Side-chain swaps in a nanobody against a Hyphomicrobiales toxin

An arginine on a helix near the end of the target, a toxin from Hyphomicrobiales, meets several acidic side chains of the starting nanobody. All structures and outcomes here are computed, so any statement about binding is a forecast and not a measurement.

Target sequence: MDIRWSDEKNDLLKLKFGFGFERIIIALSDGKLLSDRHHVNEERYPHQRQLIIEIEAYAFVVPYVETEDGIFLKTFFPSRKATRDYLKGEAP

Starting nanobody: QVQLQESGGGLVQAGGSLRLSCAVSGSISDFDILGWYRQAPGKQREFVASIYDGGTKFYRDSVKGRFTISRDNAKNTVYLQMNSLKPEDTAVYYCNAVLEGDDDDYPGDDYWGQGTQVTVSS

Predicted structure:
């Protein structure tokens, strides 16, 4: 299974957050996947899913699409709501 | 409208210290992320440090161990303590705040200060 992303997007994420998709890969291999869910806006993004990843005790949402050979990561962003829902106790 | 005002910049010799402050109009607890960025002439603005709601912190590798980000929610202020300064740290430093967003698609809107100059002489 291949995990891929845009190198251009990855560079922008590093400028914004101080790390890129490589950190997501490390978190996955460390067993820090909290959830793999449908995109919350199914009408706008019917073919996208979201990984919910723990990095340093905070939750990051990673929208992705499935590809023939694996998955393509679109972006990531931190989420206070996901942190509450998945790390502070009350997942729905 | 949210406004951010940095202060504490200046001229300092290498090895010295500065403490930057960023005063936020409104409640600092409304923001998911507070951060510091810097831009040297002719270069892209780059990440320096961030502090998340709940206290998680991230640092650019080149400043880790020298810089400390912190926040004081009662004073609506975020700080950057910069120790062991190097000429390479010379830049305009910008405060950034990211609102608690709708987590469906993207984090909320972000806001930037006007910047404060830090100059480190050798």
């Amino acid at each position: 299974m291949d995990i891929r992303w845009s190198d251009e997007k990855n560079d922008l994420l590093k400028l914004k957050f101080g790390f890129g998709f490589e950190r997501i890969i490390i978190a996955l291999s460390d067993g820090k996947l909290l959830s793999d869910r449908h995109h919350v806006n199914e009408e706008r993004y019917p073919h996208q899913r979201q990984l919910i990843i723990e990095i340093e005790a905070y939750a990051f949402v990673v929208p992705y699409v499935e590809t023939e050979d694996g998955i393509f990561l679109k972006t990531f962003f931190p989420s206070r709501k996901a942190t509450r829902d998945y790390l502070k106790g009350e997942a729905p | 409208q949210v406004q951010l005002q940095e202060s504490g910049g200046g001229l300092v010799q290498a090895g010295g210290s500065l403490r930057l402050s960023c005063a936020v109009s409104g409640s600092i607890s409304d923001f998911d992320i507070l951060g510091w960025y810097r831009q040297a002439p002719g270069k892209q603005r780059e990440f320096v440090a961030s502090i998340y709601d709940g206290g998680t912190k991230f640092y650019r590798d080149s400043v880790k161990g020298r810089f400390t980000i912190s926040r004081d929610n009662a004073k609506n202020t975020v700080y950057l303590q910069m120790n062991s300064l190097k000429p390479e740290d010379t830049a305009v430093y910008y405060c950034n705040a990211v609102l608690e967003g709708d987590d469906d698609d993207y984090p909320g809107d972000d806001y930037w200060g006007q910047g404060t100059q830090v100059t480190v002489s050798s």

Numbering runs sequentially along each chain, without an antibody scheme. The arginine is target R80, and the site also includes the target's K16, F17, F19, I55, Y58, F60, F77 and P78. Every swap is in the binder and is made on the current lead, initially the starting design.

1. What do F58S and Y106L do together? Binder F58, in CDR2, rests against target F19, I55, E56 and F60, while Y106 in CDR3 grazes target F77. Prediction: binding is greatly reduced, and no reliable pose emerges. Serine probably cannot cover the largely nonpolar patch under the ring, though the swaps are not separated.

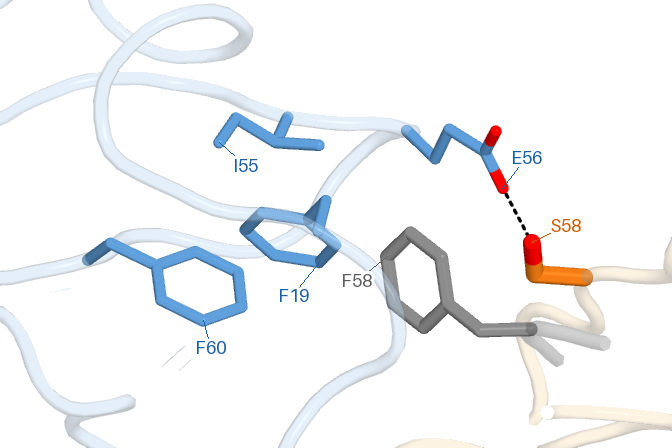
F58S beside target F19, I55, E56 and F60, with the old side chain gray, the new one orange and target residues blue. Here and below, any dashes link polar atoms that lie close in one sampled model; a bond that most other predictions lack is treated as absent in the text.

2. How do the CDR1 swaps S29L and I33V fare? S29 makes a backbone hydrogen bond with target R80, and I33 lies against target P78. Prediction: the modelled interface deteriorates. L29 keeps the backbone bond, but V33 has no lasting contact. Although binder F47 gains target K16, the shorter reach of valine may be the cost.

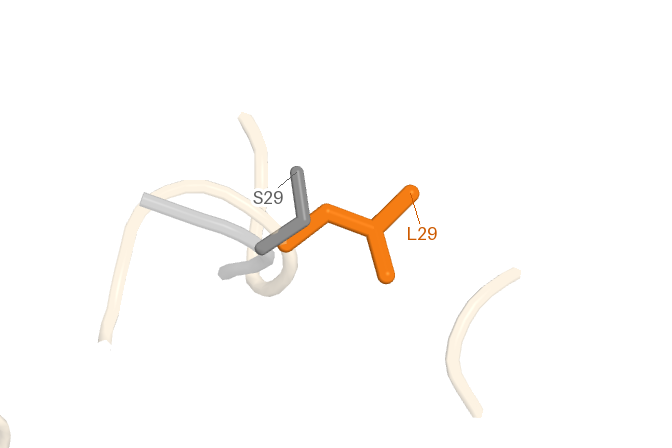
S29L, with no target residue near enough to draw.

3. What follows from D105N and Y106F in CDR3? D105 has no stable contact, and Y106 brushes target F77. Prediction: binding is essentially unchanged, and the lead stays. Both new residues only skim target F77, suggesting that the lost charge and hydroxyl matter little here.

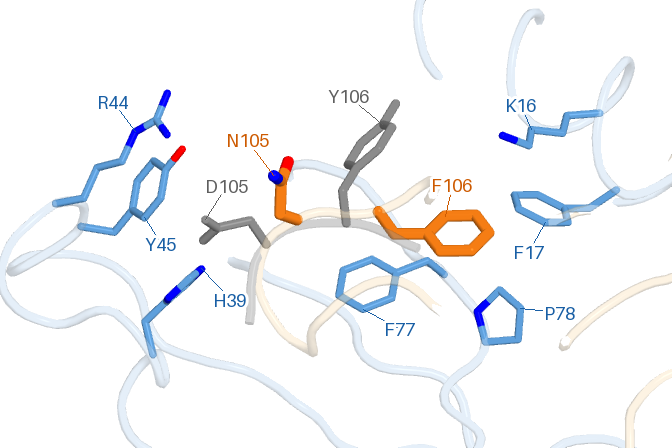
Y106F and D105N, with target residues including K16, F17, F77 and P78.

4. What happens with E100I? This CDR3 glutamate lies against target R80 and forms a salt bridge with it. Prediction: binding is greatly improved, and this becomes the current lead. I100 packs against target P78. Binder I33 gains target F17, D104 gains target F77, and D110 forms a salt bridge with target K16. Burying nonpolar surface seems worth more than the old charge pair, perhaps because other binder acids remain near the arginine.

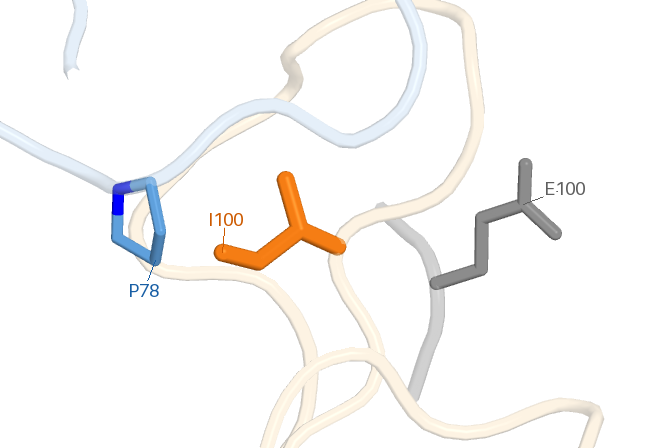
E100I beside target P78, with the two designs superimposed.

5. What is the effect of Y52D with D53Q in CDR2? Y52 sits against target Y58, F60 and P78, and D53 against target R80. Prediction: the pair is expected to hurt badly, leaving no dependable pose. Aspartate is probably a poor substitute for a ring among nonpolar neighbours, but removing the acid near the arginine may also contribute.

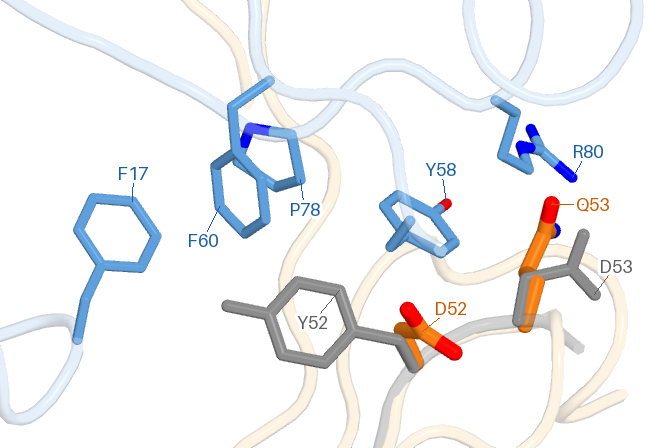
Y52D and D53Q in superimposed designs, with target F17, Y58, F60, P78 and R80.

6. How does CDR3 respond to L99Q and D104Y? L99 has no steady partner, while D104 touches target F77 and hydrogen-bonds to target S79. Prediction: the modelled interface deteriorates sharply. Q99 remains out of contact. Y104 lies against target R37, V40, I52, K81, A82 and Y86, with hydrogen bonds to target Q50 and D85. These extensive contacts do not explain the decline.

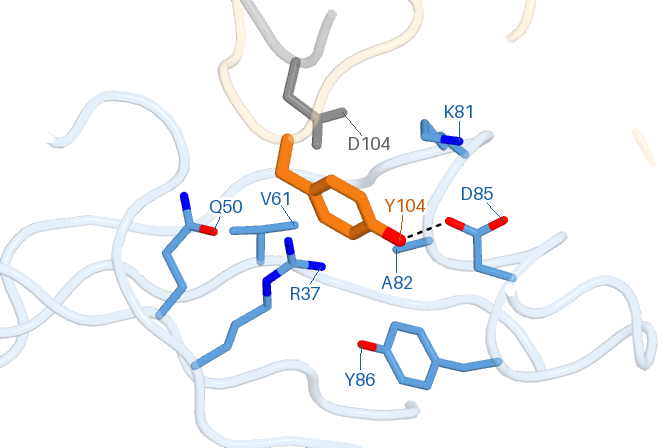
D104Y among target R37, Q50, V61, K81, A82, D85 and Y86.

7. What about Y52T with D104L? Y52 contacts target Y58, F60 and P78, and D104 contacts target F77 and S79. Prediction: binding is much reduced, with no trustworthy pose. Threonine lacks the ring's breadth and leucine cannot make a side-chain hydrogen bond, so either could be responsible.

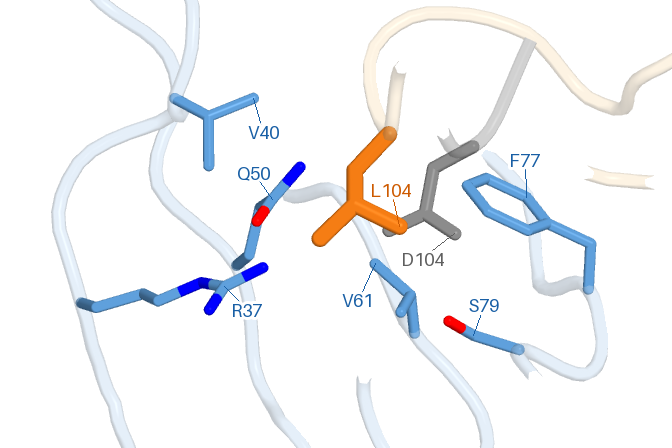
D104L with target R37, V40, Q50, V61, F77 and S79.

8. What does F58E do alone? The binder's phenylalanine covers target F19, I55, E56 and F60. Prediction: this swap is expected to hurt severely, and the model finds no convincing pose. The likely reason is that glutamate puts a charge on a greasy patch, next to the acidic target E56.

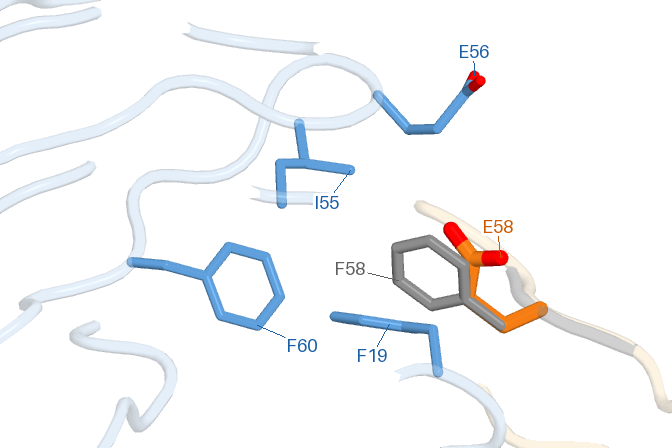
F58E in superimposed designs, with target F19, I55, E56 and F60.

9. How does Y52T fare alongside D102Y? Y52 nestles against target Y58, F60 and P78, while D102 in CDR3 forms a salt bridge with target R84. Prediction: binding falls steeply, and the pose is uncertain. Every variant lacking Y52 has lost a reliable pose, which points to the ring, although each carries a second swap.

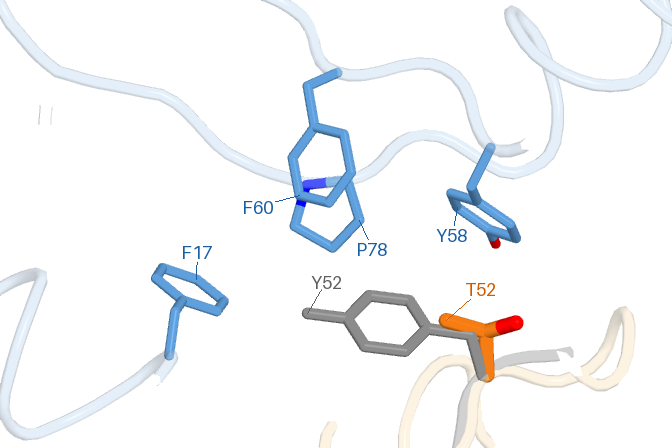
Y52T in superimposed designs, with target F17, Y58, F60 and P78.

10. What comes of D30G and F58Q? D30 in CDR1 bonds to target R80 through the backbone, and binder F58 lies on target F19, I55, E56 and F60. Prediction: the modelled interface deteriorates greatly. G30 keeps the backbone bond, while Q58 trades the packing for a hydrogen bond to target E56. Binder T56 stops packing against target E56, and I100 leaves target P78. A polar bond apparently cannot replace the ring's fit.

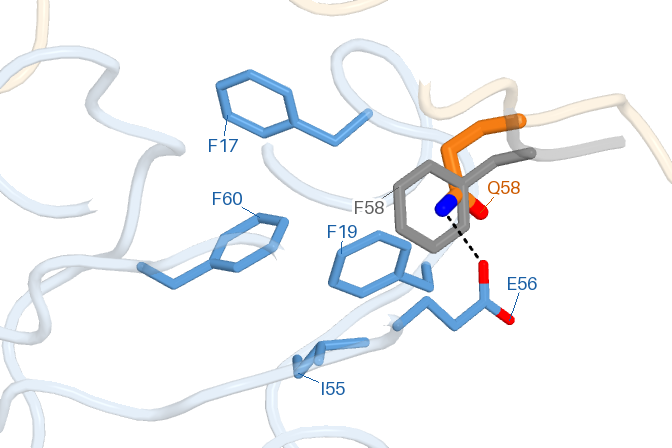
F58Q beside target F17, F19, I55, E56 and F60.

11. Where do D104Y and D110Q lead? D104 contacts target F77 and S79, and D110 in CDR3 pairs with the charge of target K16. Prediction: binding is strongly reduced. Y104 again reaches the surface around target R37, V40 and K81, Q110 hardly reaches target K16, and binder T56 loses target Y58. The missing salt bridge may matter, but D104Y also fared poorly with that acid in place.

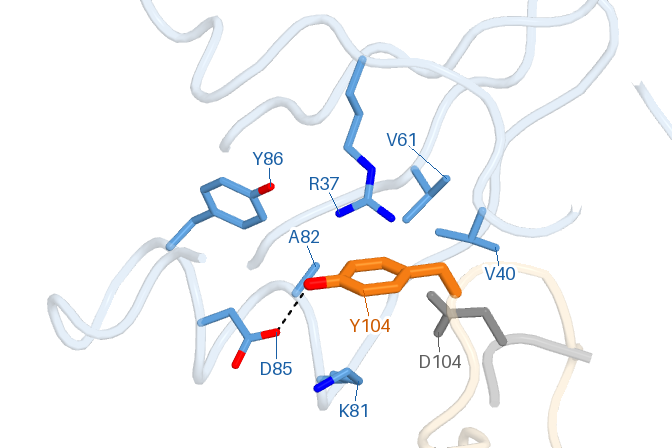
D104Y among target R37, V40, V61, K81, A82, D85 and Y86.

12. What do F58W and G101Y bring? Binder F58 meets target F19, I55, E56 and F60, while G101 in CDR3 has no regular contact. Prediction: together they are expected to hurt greatly. W58 gains target R23 but loses target F60, and Y101 finds no partner. Binder D104 lets go of target F77 and S79, with D102 taking over the serine. Tryptophan may fit poorly, or replacing glycine may distort the loop.

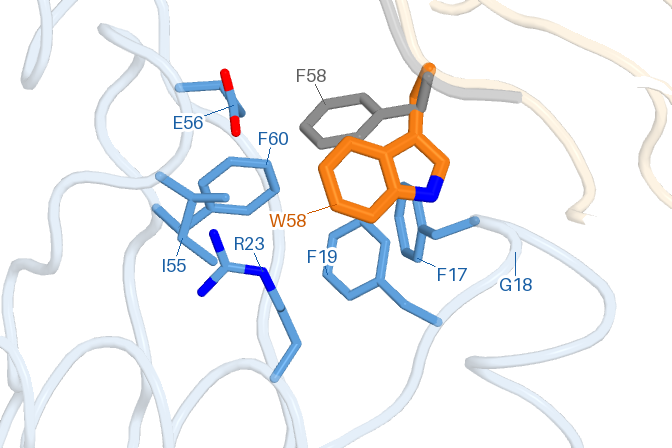
F58W with target F17, G18, F19, R23, I55, E56 and F60.

13. What results from D30N and Y106D? D30 has a backbone bond to target R80, and in this lead Y106 packs against target F17 and F77. Prediction: binding is reduced. N30 only grazes the arginine, and D106 has no sustained contact. Either loss could count, as could another acid in an already acidic CDR3.

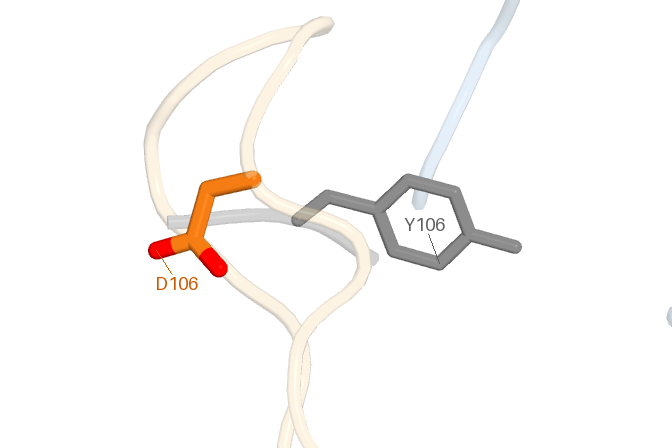
Y106D in superimposed designs, with no target residue near enough to draw.

14. How do I33W and Y106L perform? I33 touches target F17 and P78, and Y106 touches target F17 and F77. Prediction: the modelled interface deteriorates badly. W33 keeps the same partners, and L106 retains only target F77. Binder D32 loses its salt bridge to target R80, Y52 loses target F60, and framework Q44 loses target L15. The bulky tryptophan may be displacing its neighbours.

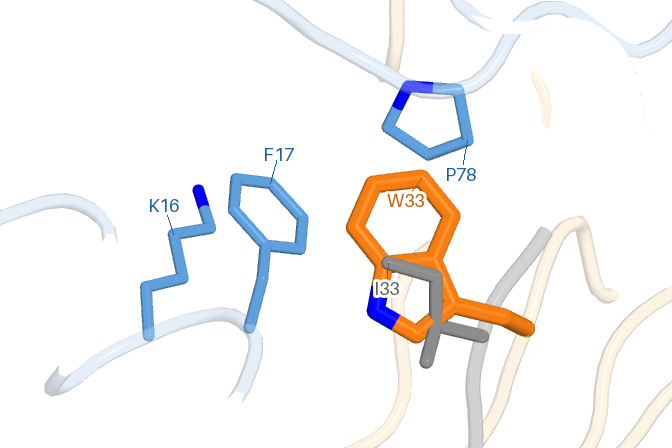
I33W beside target K16, F17 and P78.

15. What changes with V98T and Y106N? V98 in CDR3 just brushes target K16, and Y106 rests on target F17 and F77. Prediction: binding is improved, and both swaps enter the current lead. T98 packs against target K16 and hydrogen-bonds to it, and I100 gains target F17. N106 has no steady contact, and D104 loses target F77 and S79. Threonine plausibly helps by adding a hydroxyl to a valine-like shape, though neither swap is tested alone.

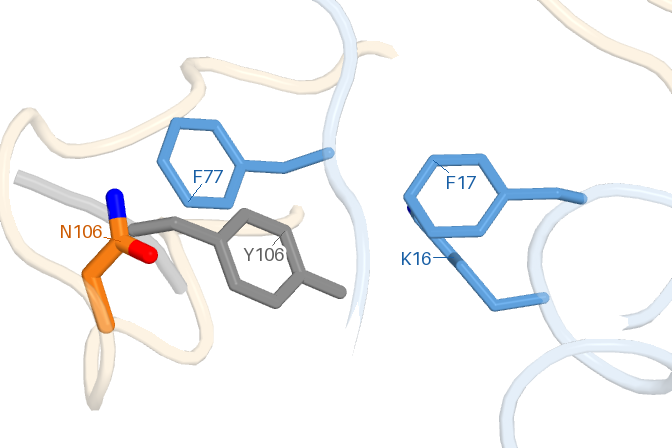
Y106N with target K16, F17 and F77.

16. What is the effect of T98D and N106Y? T98 packs against and hydrogen-bonds to target K16, while N106 has no fixed partner. Prediction: the pair is expected to hurt. D98 forms a salt bridge with the lysine but no longer packs against it, and Y106 does not recover its contacts. A snug neutral residue may suit position 98 better than a charge.

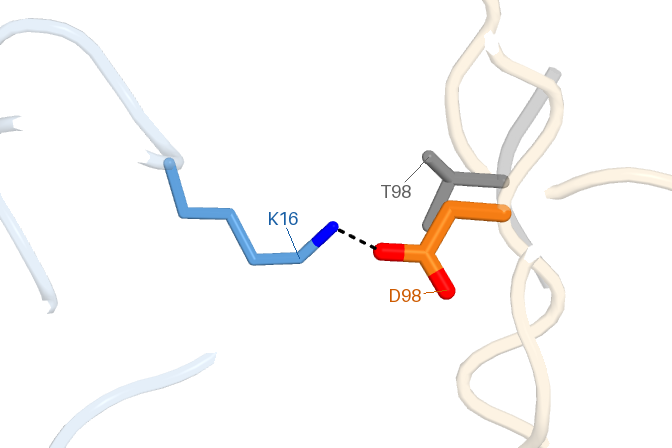
T98D beside target K16.

17. What happens with S29F and D110H? S29 makes a backbone bond with target R80, and D110 a salt bridge with target K16. Prediction: binding is heavily reduced, and no credible pose remains. Histidine gives up the negative charge facing the lysine, but the added bulk in CDR1 could share the blame.

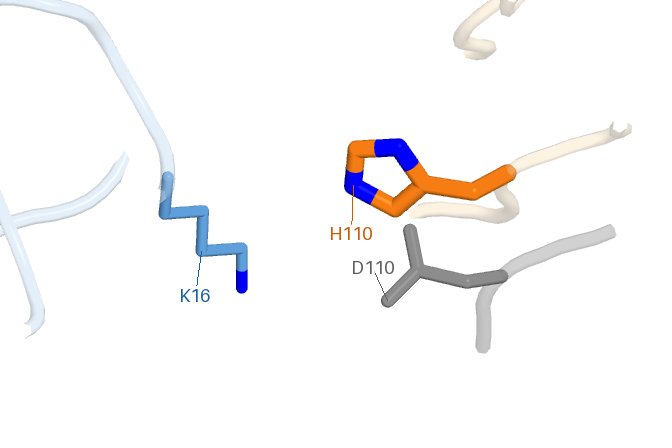
D110H beside target K16.

18. What does D110F do by itself? The aspartate forms a salt bridge with target K16. Prediction: the modelled interface deteriorates. F110 lies against the lysine, but binder Y37 stops packing there, and T98 loses both its packing and its hydrogen bond. The acid probably holds the lysine where these neighbours can reach it.

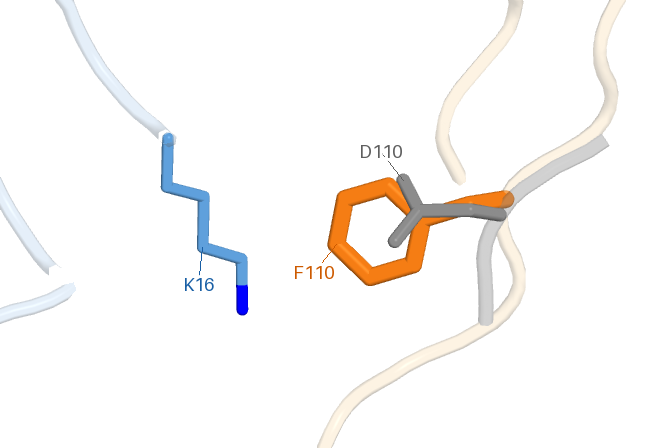
D110F beside target K16.

The best design overall comes from step 15 and carries E100I, V98T and Y106N. Its modelled interface is confident, and its predicted binding is greatly improved over the start.

Final nanobody: QVQLQESGGGLVQAGGSLRLSCAVSGSISDFDILGWYRQAPGKQREFVASIYDGGTKFYRDSVKGRFTISRDNAKNTVYLQMNSLKPEDTAVYYCNATLIGDDDDNPGDDYWGQGTQVTVSS

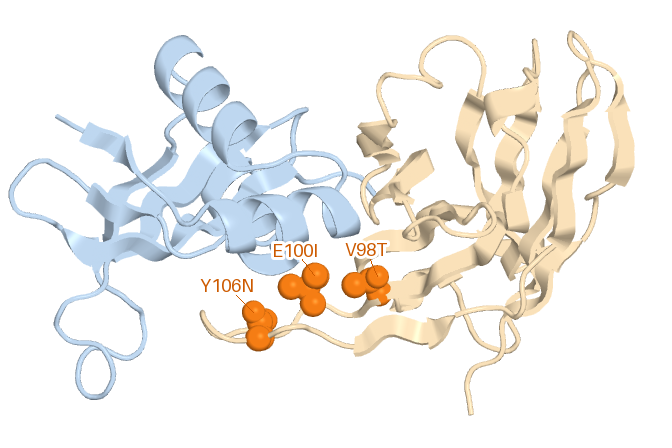
The final complex, with the target pale blue, the binder pale orange and side chains that differ from the start as orange spheres.

The predictions favor a binder that covers this target's nonpolar surface with closely fitting side chains. That means phenylalanine at binder position 58 against target F19, I55 and F60, and tyrosine at 52 against target Y58, F60 and P78. Isoleucines at 33 and 100 suit target F17 and P78, with the clearest evidence at 100.

They also favor polar partners for the flanking charges. Target K16 is served by aspartate at binder position 110, threonine at 98 and framework Y37. Target R80 is held by binder D32, D53 and the CDR1 backbone.

The predictions argue against small or polar replacements for the CDR2 rings and against removing the acid at 110. On evidence from paired swaps only, they also discourage tryptophan at 33 or 58 and large side chains at 104, even when those touch more of the target.